Tuning a nanobody against a UBP-type domain

The target was a UBP-type domain-containing protein from Astrocoeniina.

Target sequence: MATGGLDAAGFVAVEPKRDCPHVQSLTSVSSLQVDLSKPCGTCSNVGENWLCLVCSSVFCSRYVNCHMVDHNSESGHPVVLSFSDVSVWCYGCDSYVASPLLQPIIKAAQLSKFGK

Starting nanobody, numbered sequentially rather than by an antibody scheme: QLQLVESGGGLVQPGGSLRLSCEASGFTLSGYSNGWYRQAPGKQRELVAFINRFGIIMYADSVKGRFTISRDNAKNTVYLQMNSLRPEDTAIYYCAAWDSLDDDGERYWGKGTPVTVSS

Computed backbone of the complex, before any changes:
């Protein structure tokens, strides 16, 4: 992308989906390994990657090399957390999602991003 | 023309307060994540606080309880209220905007506003 990542068009924020069934199906969220310094597992991109909330794998965004999108396609794992702003996306619902069930992982992400 | 313009920095005594403002033009701040970074001399720029498009707010541990980020959508402005300031808060403070889905590592940055906390 040549524009630096901001676009005044089209991506107006809407309320997150609060009843995402894929978040409700997550198990072991409190035991996930959260390290927001990890590189992409495929291309070694360092920076603002994504964390898979099913298997804890880390992959780059669709505007780097699309490896998290590839992971979703190959594994079916639908729910991912952004390193950059700790938002949670569901590929299955095509939406950002919010849930109380995500609180432990959001806390772990804060500690990893800001702590120590 | 996309711009972020910070204001509100200055010299303040320890224990004092400042309110930083960042006004956006050319795009709508609430459609993005908005953050305050700071850079002290000889240090790397660090994220201090952010508010994402859904209202999730996070703070660095060093400022939690003292700083408050907020956003006024009508004024297209994000604020950082800084209370109980300490000498270690001395830095240039930068406003930034980004979108997690479109994040290629680039931020839209403001010019920075200097804050000095002097005992």
């Amino acid at each position: 992308m040549a524009t630096g990542g901001l676009d005044a068009a089209g991506f107006v924020a809407v309320e997150p989906k609060r009843d995402c069934p894929h978040v409700q199906s997550l198990t072991s969220v409190s035991s996930l390994q959260v390290d927001l310094s990890k590189p992409c597992g495929t291309c070694s991109n360092v920076g603002e990657n994504w964390l898979c909330l099913v298997c804890s794998s880390v992959f780059c965004s669709r505007y780097v090399n699309c490896h998290m999108v590839d992971h979703n396609s190959e594994s079916g794992h639908p729910v991912v957390l952004s390193f950059s702003d700790v938002s949670v996306w569901c590929y299955g619902c095509d939406s950002y999602v919010a849930s109380p069930l995500l609180q432990p992982i959001i806390k772990a992400a804060q500690l990893s991003k800001f702590g120590k | 023309q996309l711009q972020l313009v910070e204001s509100g920095g200055g010299l303040v005594q320890p224990g004092g307060s400042l309110r930083l403002s960042c006004e956006a033009s050319g795009f709508t701040l609430s459609g993005y994540s908005n953050g305050w970074y700071r850079q002290a001399p000889g240090k790397q720029r660090e994220l201090v606080a952010f508010i994402n498009r859904f209202g999730i707010i996070m703070y660095a541990d060093s400022v939690k309880g003292r700083f408050t980020i907020s956003r006024d959508n009508a004024k297209n402005t994000v604020y950082l209220q800084m209370n109980s300031l300490r000498p270690e808060d001395t830095a240039i403070y930068y406003c930034a905007a980004w979108d997690s889905l479109d994040d290629d590592g680039e931020r839209y940055w403001g010019k920075g506003t200097p804050v000095t906390v002097s005992s």

All structures and binding outcomes here were computed predictions, and none was checked by experiment.

Round 1 made two mutations in the binder's CDR2 loop, N to R at position 52 and R to Y at position 53. Carrying both, the binder was predicted to bind far more weakly than the parent sequence, meaning the best design so far. Binder N52 had rested against target D85 and hydrogen bonded to its backbone, while binder R53 only grazed the target. The variant could not be placed reliably. A long arginine may not have fitted where the short asparagine sat, but either mutation could have been responsible.

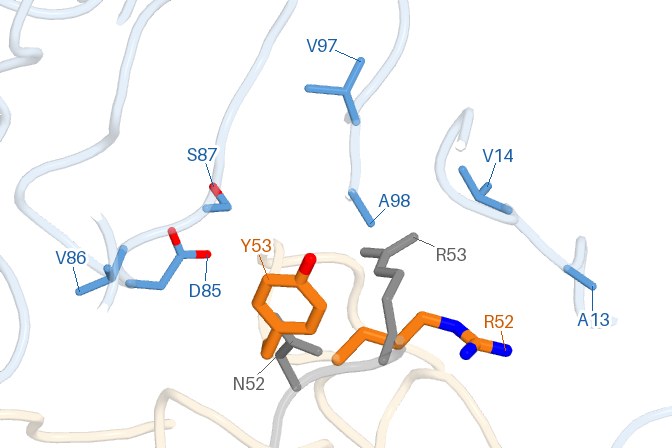
N to R at position 52 and R to Y at position 53, with old side chains gray, new ones orange, and target residues including D85, V86 and S87 blue. Only one of the repeated predictions is pictured each time, with dashes for its possible hydrogen bonds; a bond that most other predictions lack is treated as absent in the text.

Round 2 changed Y to S at position 108, in CDR3. According to the model, this likely had no real effect on binding. The tyrosine had leaned on target L6, whereas the serine found no lasting partner, which suggested that this hydrophobic contact was dispensable. The parent sequence stayed as it was.

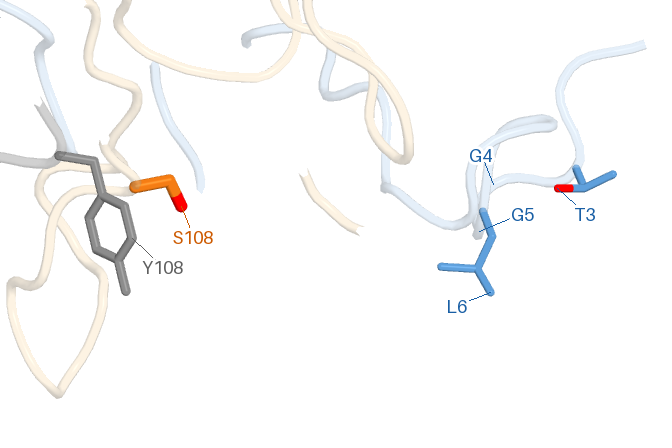
Y to S at position 108, with target T3, G4, G5 and L6.

Round 3 paired S to G at position 100 with R to Q at position 107, both in CDR3. The predicted effect was a looser hold on the target. Binder S100 had sat against target W50 and hydrogen bonded to target D85, S87 and Y96, and binder R107 had formed a salt bridge with target E48. No dependable pose emerged for the variant. Glycine removed the hydroxyl and glutamine removed the charge, so either loss could have mattered.

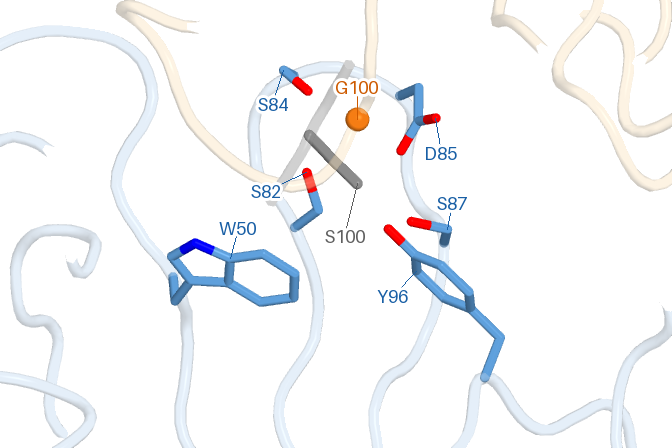
S to G at position 100, with target W50, D85, S87 and Y96.

Round 4 tried S to M at position 100 alone, and predicted binding dropped. The model could not settle on a bound arrangement. Methionine was probably too long for the space beside target W50, D85 and Y96, and it could not have reproduced the serine's hydrogen bonds.

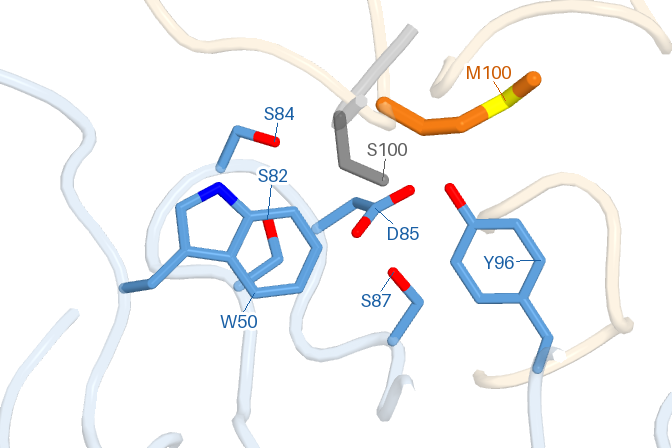
S to M at position 100, with target W50, S82, S84 and D85.

In round 5, the binder carried I to P at position 56 and S to I at position 100, and its modelled interaction was far weaker than that of the parent sequence. Binder I56, in CDR2, had only brushed target V86, and the variant had no trustworthy pose to compare. Branched isoleucine may have crowded the site around target W50, or proline may have distorted CDR2.

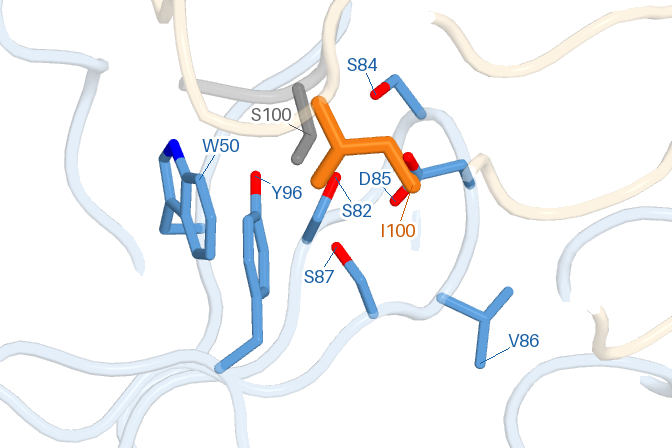
S to I at position 100, overlaid on the parent's pose, with target W50, D85 and Y96.

Round 6 introduced D to H at position 99 and D to L at position 102. The model indicated that the pair likely enhanced binding. Binder D99 had scarcely reached target F11 and Y96, while binder D102 had made a salt bridge with target R62 and a hydrogen bond with target Y63. Both new side chains settled against target F11. Covering that aromatic ring may have been worth more than the lost polar contacts, although neither mutation could be credited alone. This variant became the parent sequence.

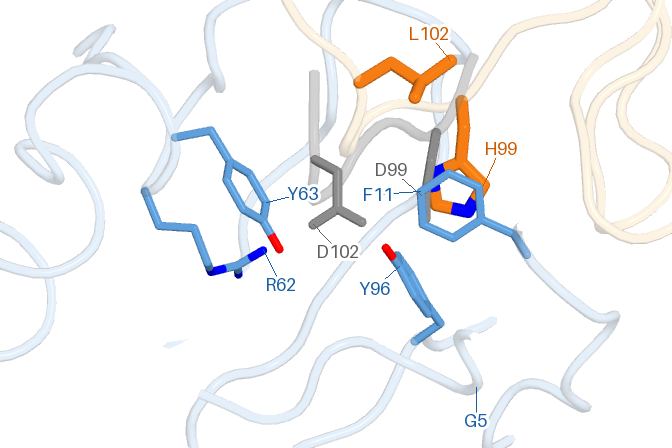
D to H at position 99 and D to L at position 102, with target F11, R62, Y63 and Y96.

Round 7 changed S to R at position 100. The computed hold on the target was far looser. In the new parent sequence, binder S100 only skimmed target W50, D85 and their neighbors, and with arginine there the binder could not be positioned with confidence. Despite the nearby negative charge of target D85, the likely problem was too little room for such a large side chain.

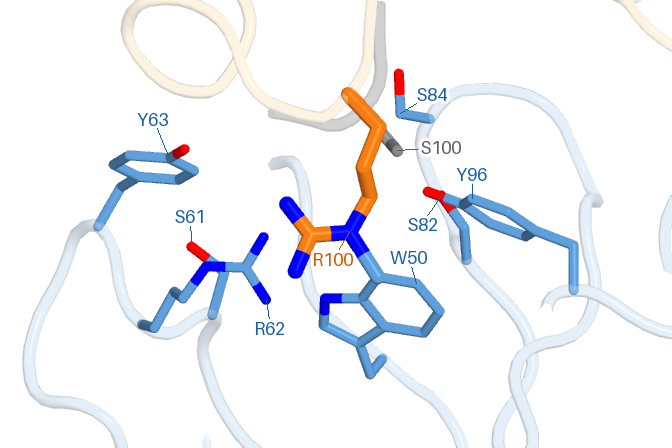
S to R at position 100, with target W50, R62, Y63 and Y96.

Round 8 combined S to P at position 100 with E to S at position 106, and predicted binding rose sharply. Binder P100 nestled against target W50, S82, S84 and D85, and binder W98 gained a hydrogen bond to target S84. Position 106 had no stable contact before or after. The contacts pointed to proline, whose compact ring could fill a small space while stiffening the loop, but its effect was not isolated. Both mutations were carried forward.

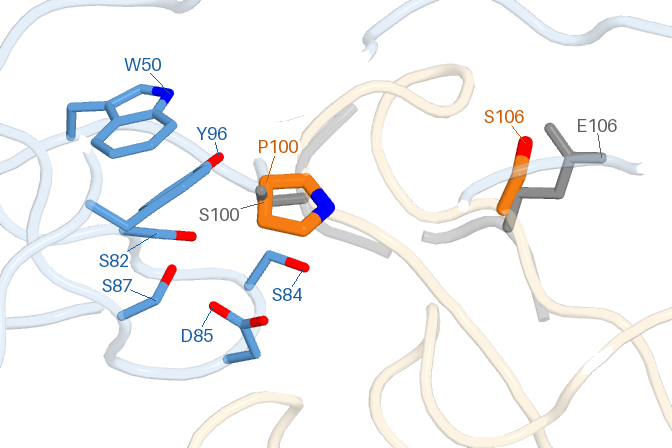
S to P at position 100 and E to S at position 106, with target W50, S82, S84 and D85.

With S to D at position 30 and L to K at position 102, the round 9 binder was predicted to interact far more weakly than the parent sequence. Binder S30, in CDR1, had lain just within reach of target A13, while binder L102 had pressed against target L6 and F11. The variant gave no reliable pose. Placing a charged lysine on that greasy patch was a plausible cause, though the new aspartate may also have contributed.

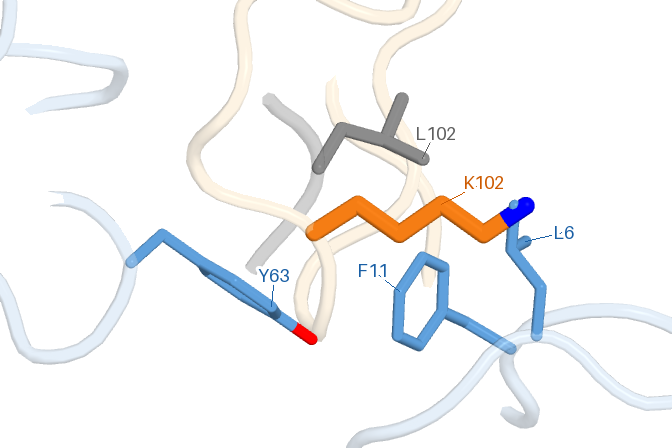
L to K at position 102, overlaid on the parent's pose, with target L6, F11 and Y63.

Round 10 tested G to A at position 31 and F to M at position 54. By the model's account, they likely diminished binding a great deal. Binder A31 made fuller contact with target F11 and V12 than glycine had, but its neighbor Y32 lost a hydrogen bond to the target F11 backbone. Binder F54 had covered target V14, P16, S87 and Y96, of which methionine kept only P16 and Y96. Either the disturbance in CDR1 or the missing ring could have been costly.

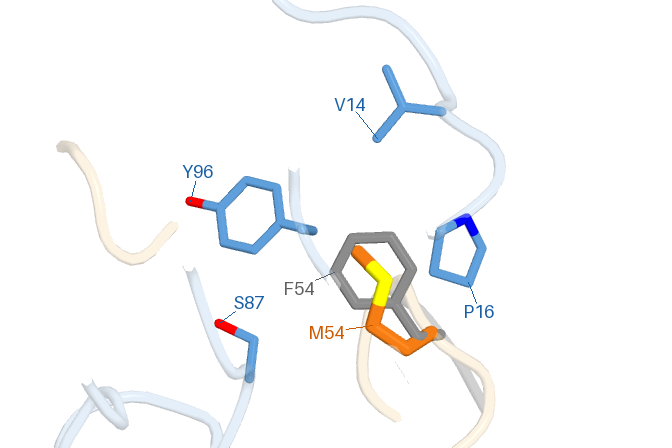
F to M at position 54, with target V14, P16, S87 and Y96.

Round 11 made a single mutation, R to I at position 53. The modelled grip became far looser. Although peripheral in the starting design, binder R53 by now formed a salt bridge with target D85, hydrogen bonded to target S87 and lay against target Y96. Isoleucine still touched S87 and Y96 but could make neither polar bond, and binder P100 slipped away from target S82 and S84. Hydrophobic contact apparently could not replace arginine's charged tip.

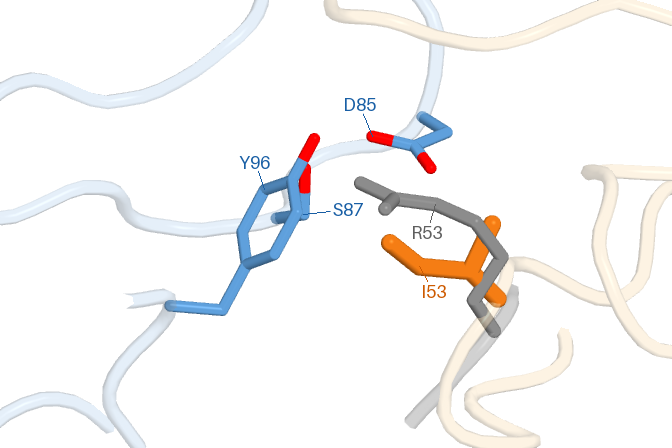
R to I at position 53, with target D85, S87 and Y96.

Given M to F at position 58 and D to P at position 104 in round 12, predicted binding fell. Binder M58 had fitted against target V86 and the helix residues I106, A109, Q110 and F114, and phenylalanine kept all but A109. Binder D104 had touched target G47, E48 and V64 and hydrogen bonded to the E48 backbone, whereas proline merely rested on E48. Flexible methionine may have followed the helix better, but the lost hydrogen bond was an equally plausible cause.

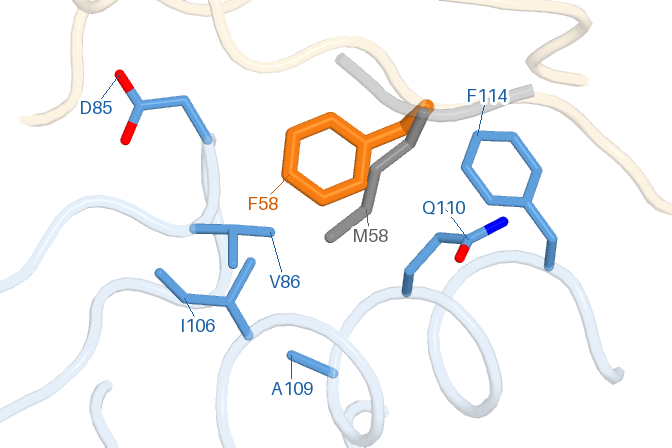
M to F at position 58, with target V86, I106, A109, Q110 and F114.

Round 13 gave the binder R to S at position 53 and F to L at position 54, and its computed interaction was far weaker than that of the parent sequence. Serine kept none of the arginine's contacts with target D85, S87 and Y96, and leucine no longer reached target V14. Binder D103 also ended up near target E48, bringing like charges together. Shrinking both CDR2 side chains seemed to have unsettled CDR3 as well.

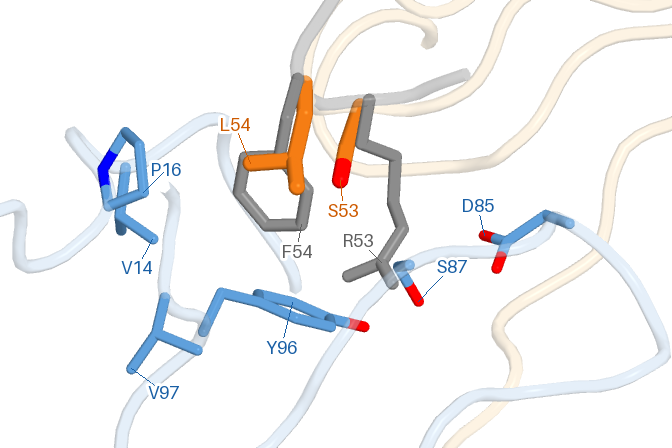
R to S at position 53 and F to L at position 54, with target V14, P16, D85, S87 and Y96.

Round 14 examined F to L at position 54 by itself. The model suggested that this greatly diminished binding. Leucine touched target V14, P16, S87 and Y96 just as phenylalanine had, so the local contacts did not explain the size of the loss. Farther away, binder P100 lost touch with target S82 and S84. A flat aromatic ring may have matched the target's proline and tyrosine rings more closely than a branched side chain could.

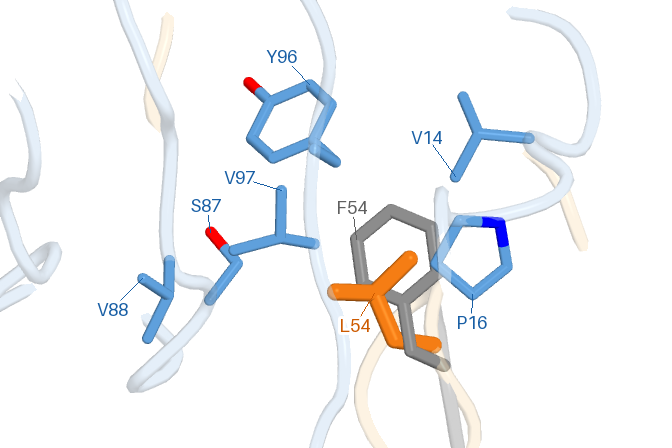
F to L at position 54, with target V14, P16, S87 and Y96.

Round 15 restored two starting residues, with H to D at position 99 and P to S at position 100. The predicted result was a much looser hold. Position 99 traded its contact with target F11 for a hydrogen bond to target Y96. Serine stayed on target W50 and bonded to target S87 and Y96, but gave up proline's other packing. Meanwhile, binder R53 lost its bonds to target D85 and S87. The new hydrogen bonds apparently did not repay what they displaced.

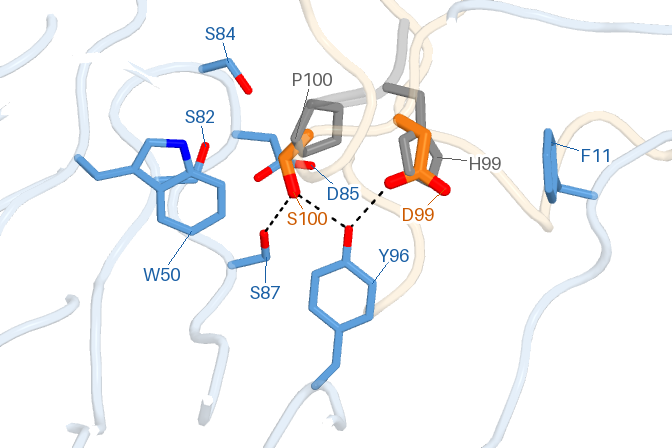
H to D at position 99 and P to S at position 100, with target F11, W50, D85, S87 and Y96.

Round 16 brought F to I at position 54 and L to G at position 102, and modelled binding dropped steeply. Of phenylalanine's partners, isoleucine retained only target P16. Glycine hardly reached target F11, where leucine had covered both it and target L6. Two hydrophobic patches were thinned at once, so their shares in the loss could not be separated.

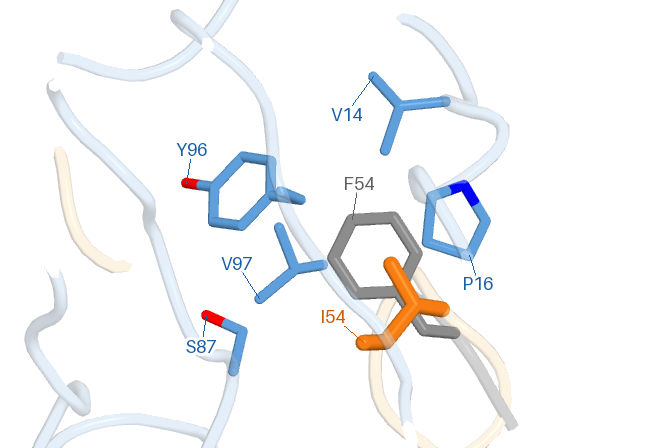
F to I at position 54, with target V14, P16, S87 and Y96.

Carrying D to P at position 103, the round 17 binder was predicted to interact more strongly than the parent sequence. The aspartate had no consistent partner, and proline only glanced off target Y63, but the backbone of binder G105 gained a hydrogen bond to target E48. The benefit was probably indirect, from shaping the loop or removing a negative charge near that glutamate. This variant became the parent sequence.

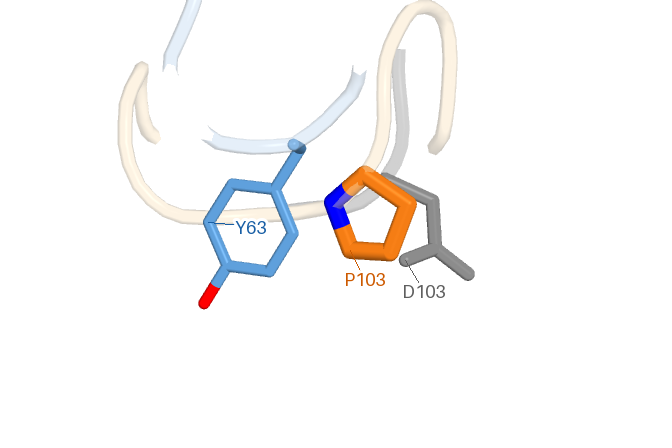
D to P at position 103, with target Y63.

Round 18 applied R to I at position 53 to this updated parent sequence. Judging by the model, it likely reduced binding by a wide margin. As before, isoleucine touched target S87 and Y96 but lacked the salt bridge to target D85 and the hydrogen bond to S87. The altered CDR3 did not appear to make those bonds expendable.

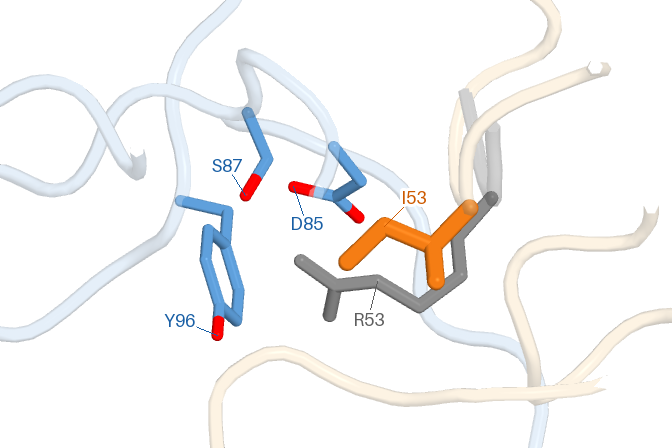
R to I at position 53, beside target D85, S87 and Y96.

Round 19 changed Y to T at position 32 and F to L at position 50. The expected hold on the target was far looser. Binder Y32 had lain against target F11 and hydrogen bonded to its backbone, and threonine did neither. Binder F50 had spanned target D85, K113 and F114, while leucine reached only D85. The binder shifted, breaking the polar bonds of its R53 and the bond from its W98 to the target S84 backbone. One or both aromatic residues probably helped hold it in register.

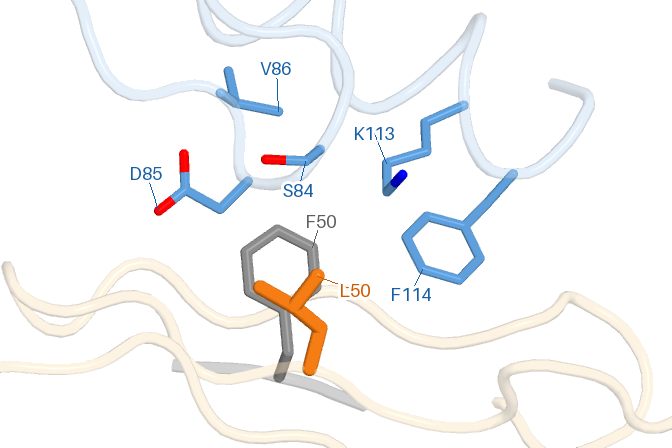
F to L at position 50, with target D85, K113 and F114.

The best design overall came from round 17, with a confidently modelled interface and far better predicted binding than the start. All its mutations lay in CDR3: D to H at position 99, S to P at position 100, D to L at position 102, D to P at position 103 and E to S at position 106.

Final sequence: QLQLVESGGGLVQPGGSLRLSCEASGFTLSGYSNGWYRQAPGKQRELVAFINRFGIIMYADSVKGRFTISRDNAKNTVYLQMNSLRPEDTAIYYCAAWHPLLPDGSRYWGKGTPVTVSS

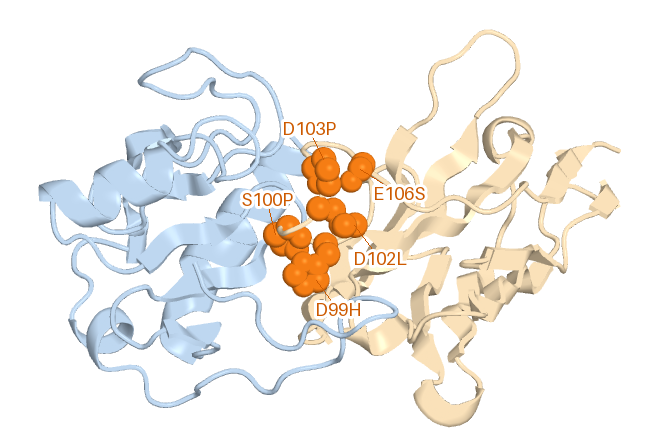
The whole final complex, with the target pale blue, the binder pale orange, and side chains that differ from the start as orange spheres.

Taken together, the predictions favored a binder that surrounded target D85 with polar partners: hydrogen bonds from S33 and N52, and a salt bridge from arginine at position 53. Around that center they favored phenylalanine at position 54, against target P16 and Y96. Paired mutations gave less direct support for keeping binder Y32 on target F11, binder F50 and M58 on the target helix, and binder D104 and R107 at target E48.

In CDR3, the predictions preferred a compact proline at position 100 beside target W50, histidine and leucine at positions 99 and 102 over target F11, and proline in place of the unpaired aspartate at position 103. They disfavored bulky side chains at position 100, nonaromatic replacements at position 54, and loss of the arginine at position 53. Lysine and glycine at position 102 also looked worth avoiding, though each was tried only alongside another mutation.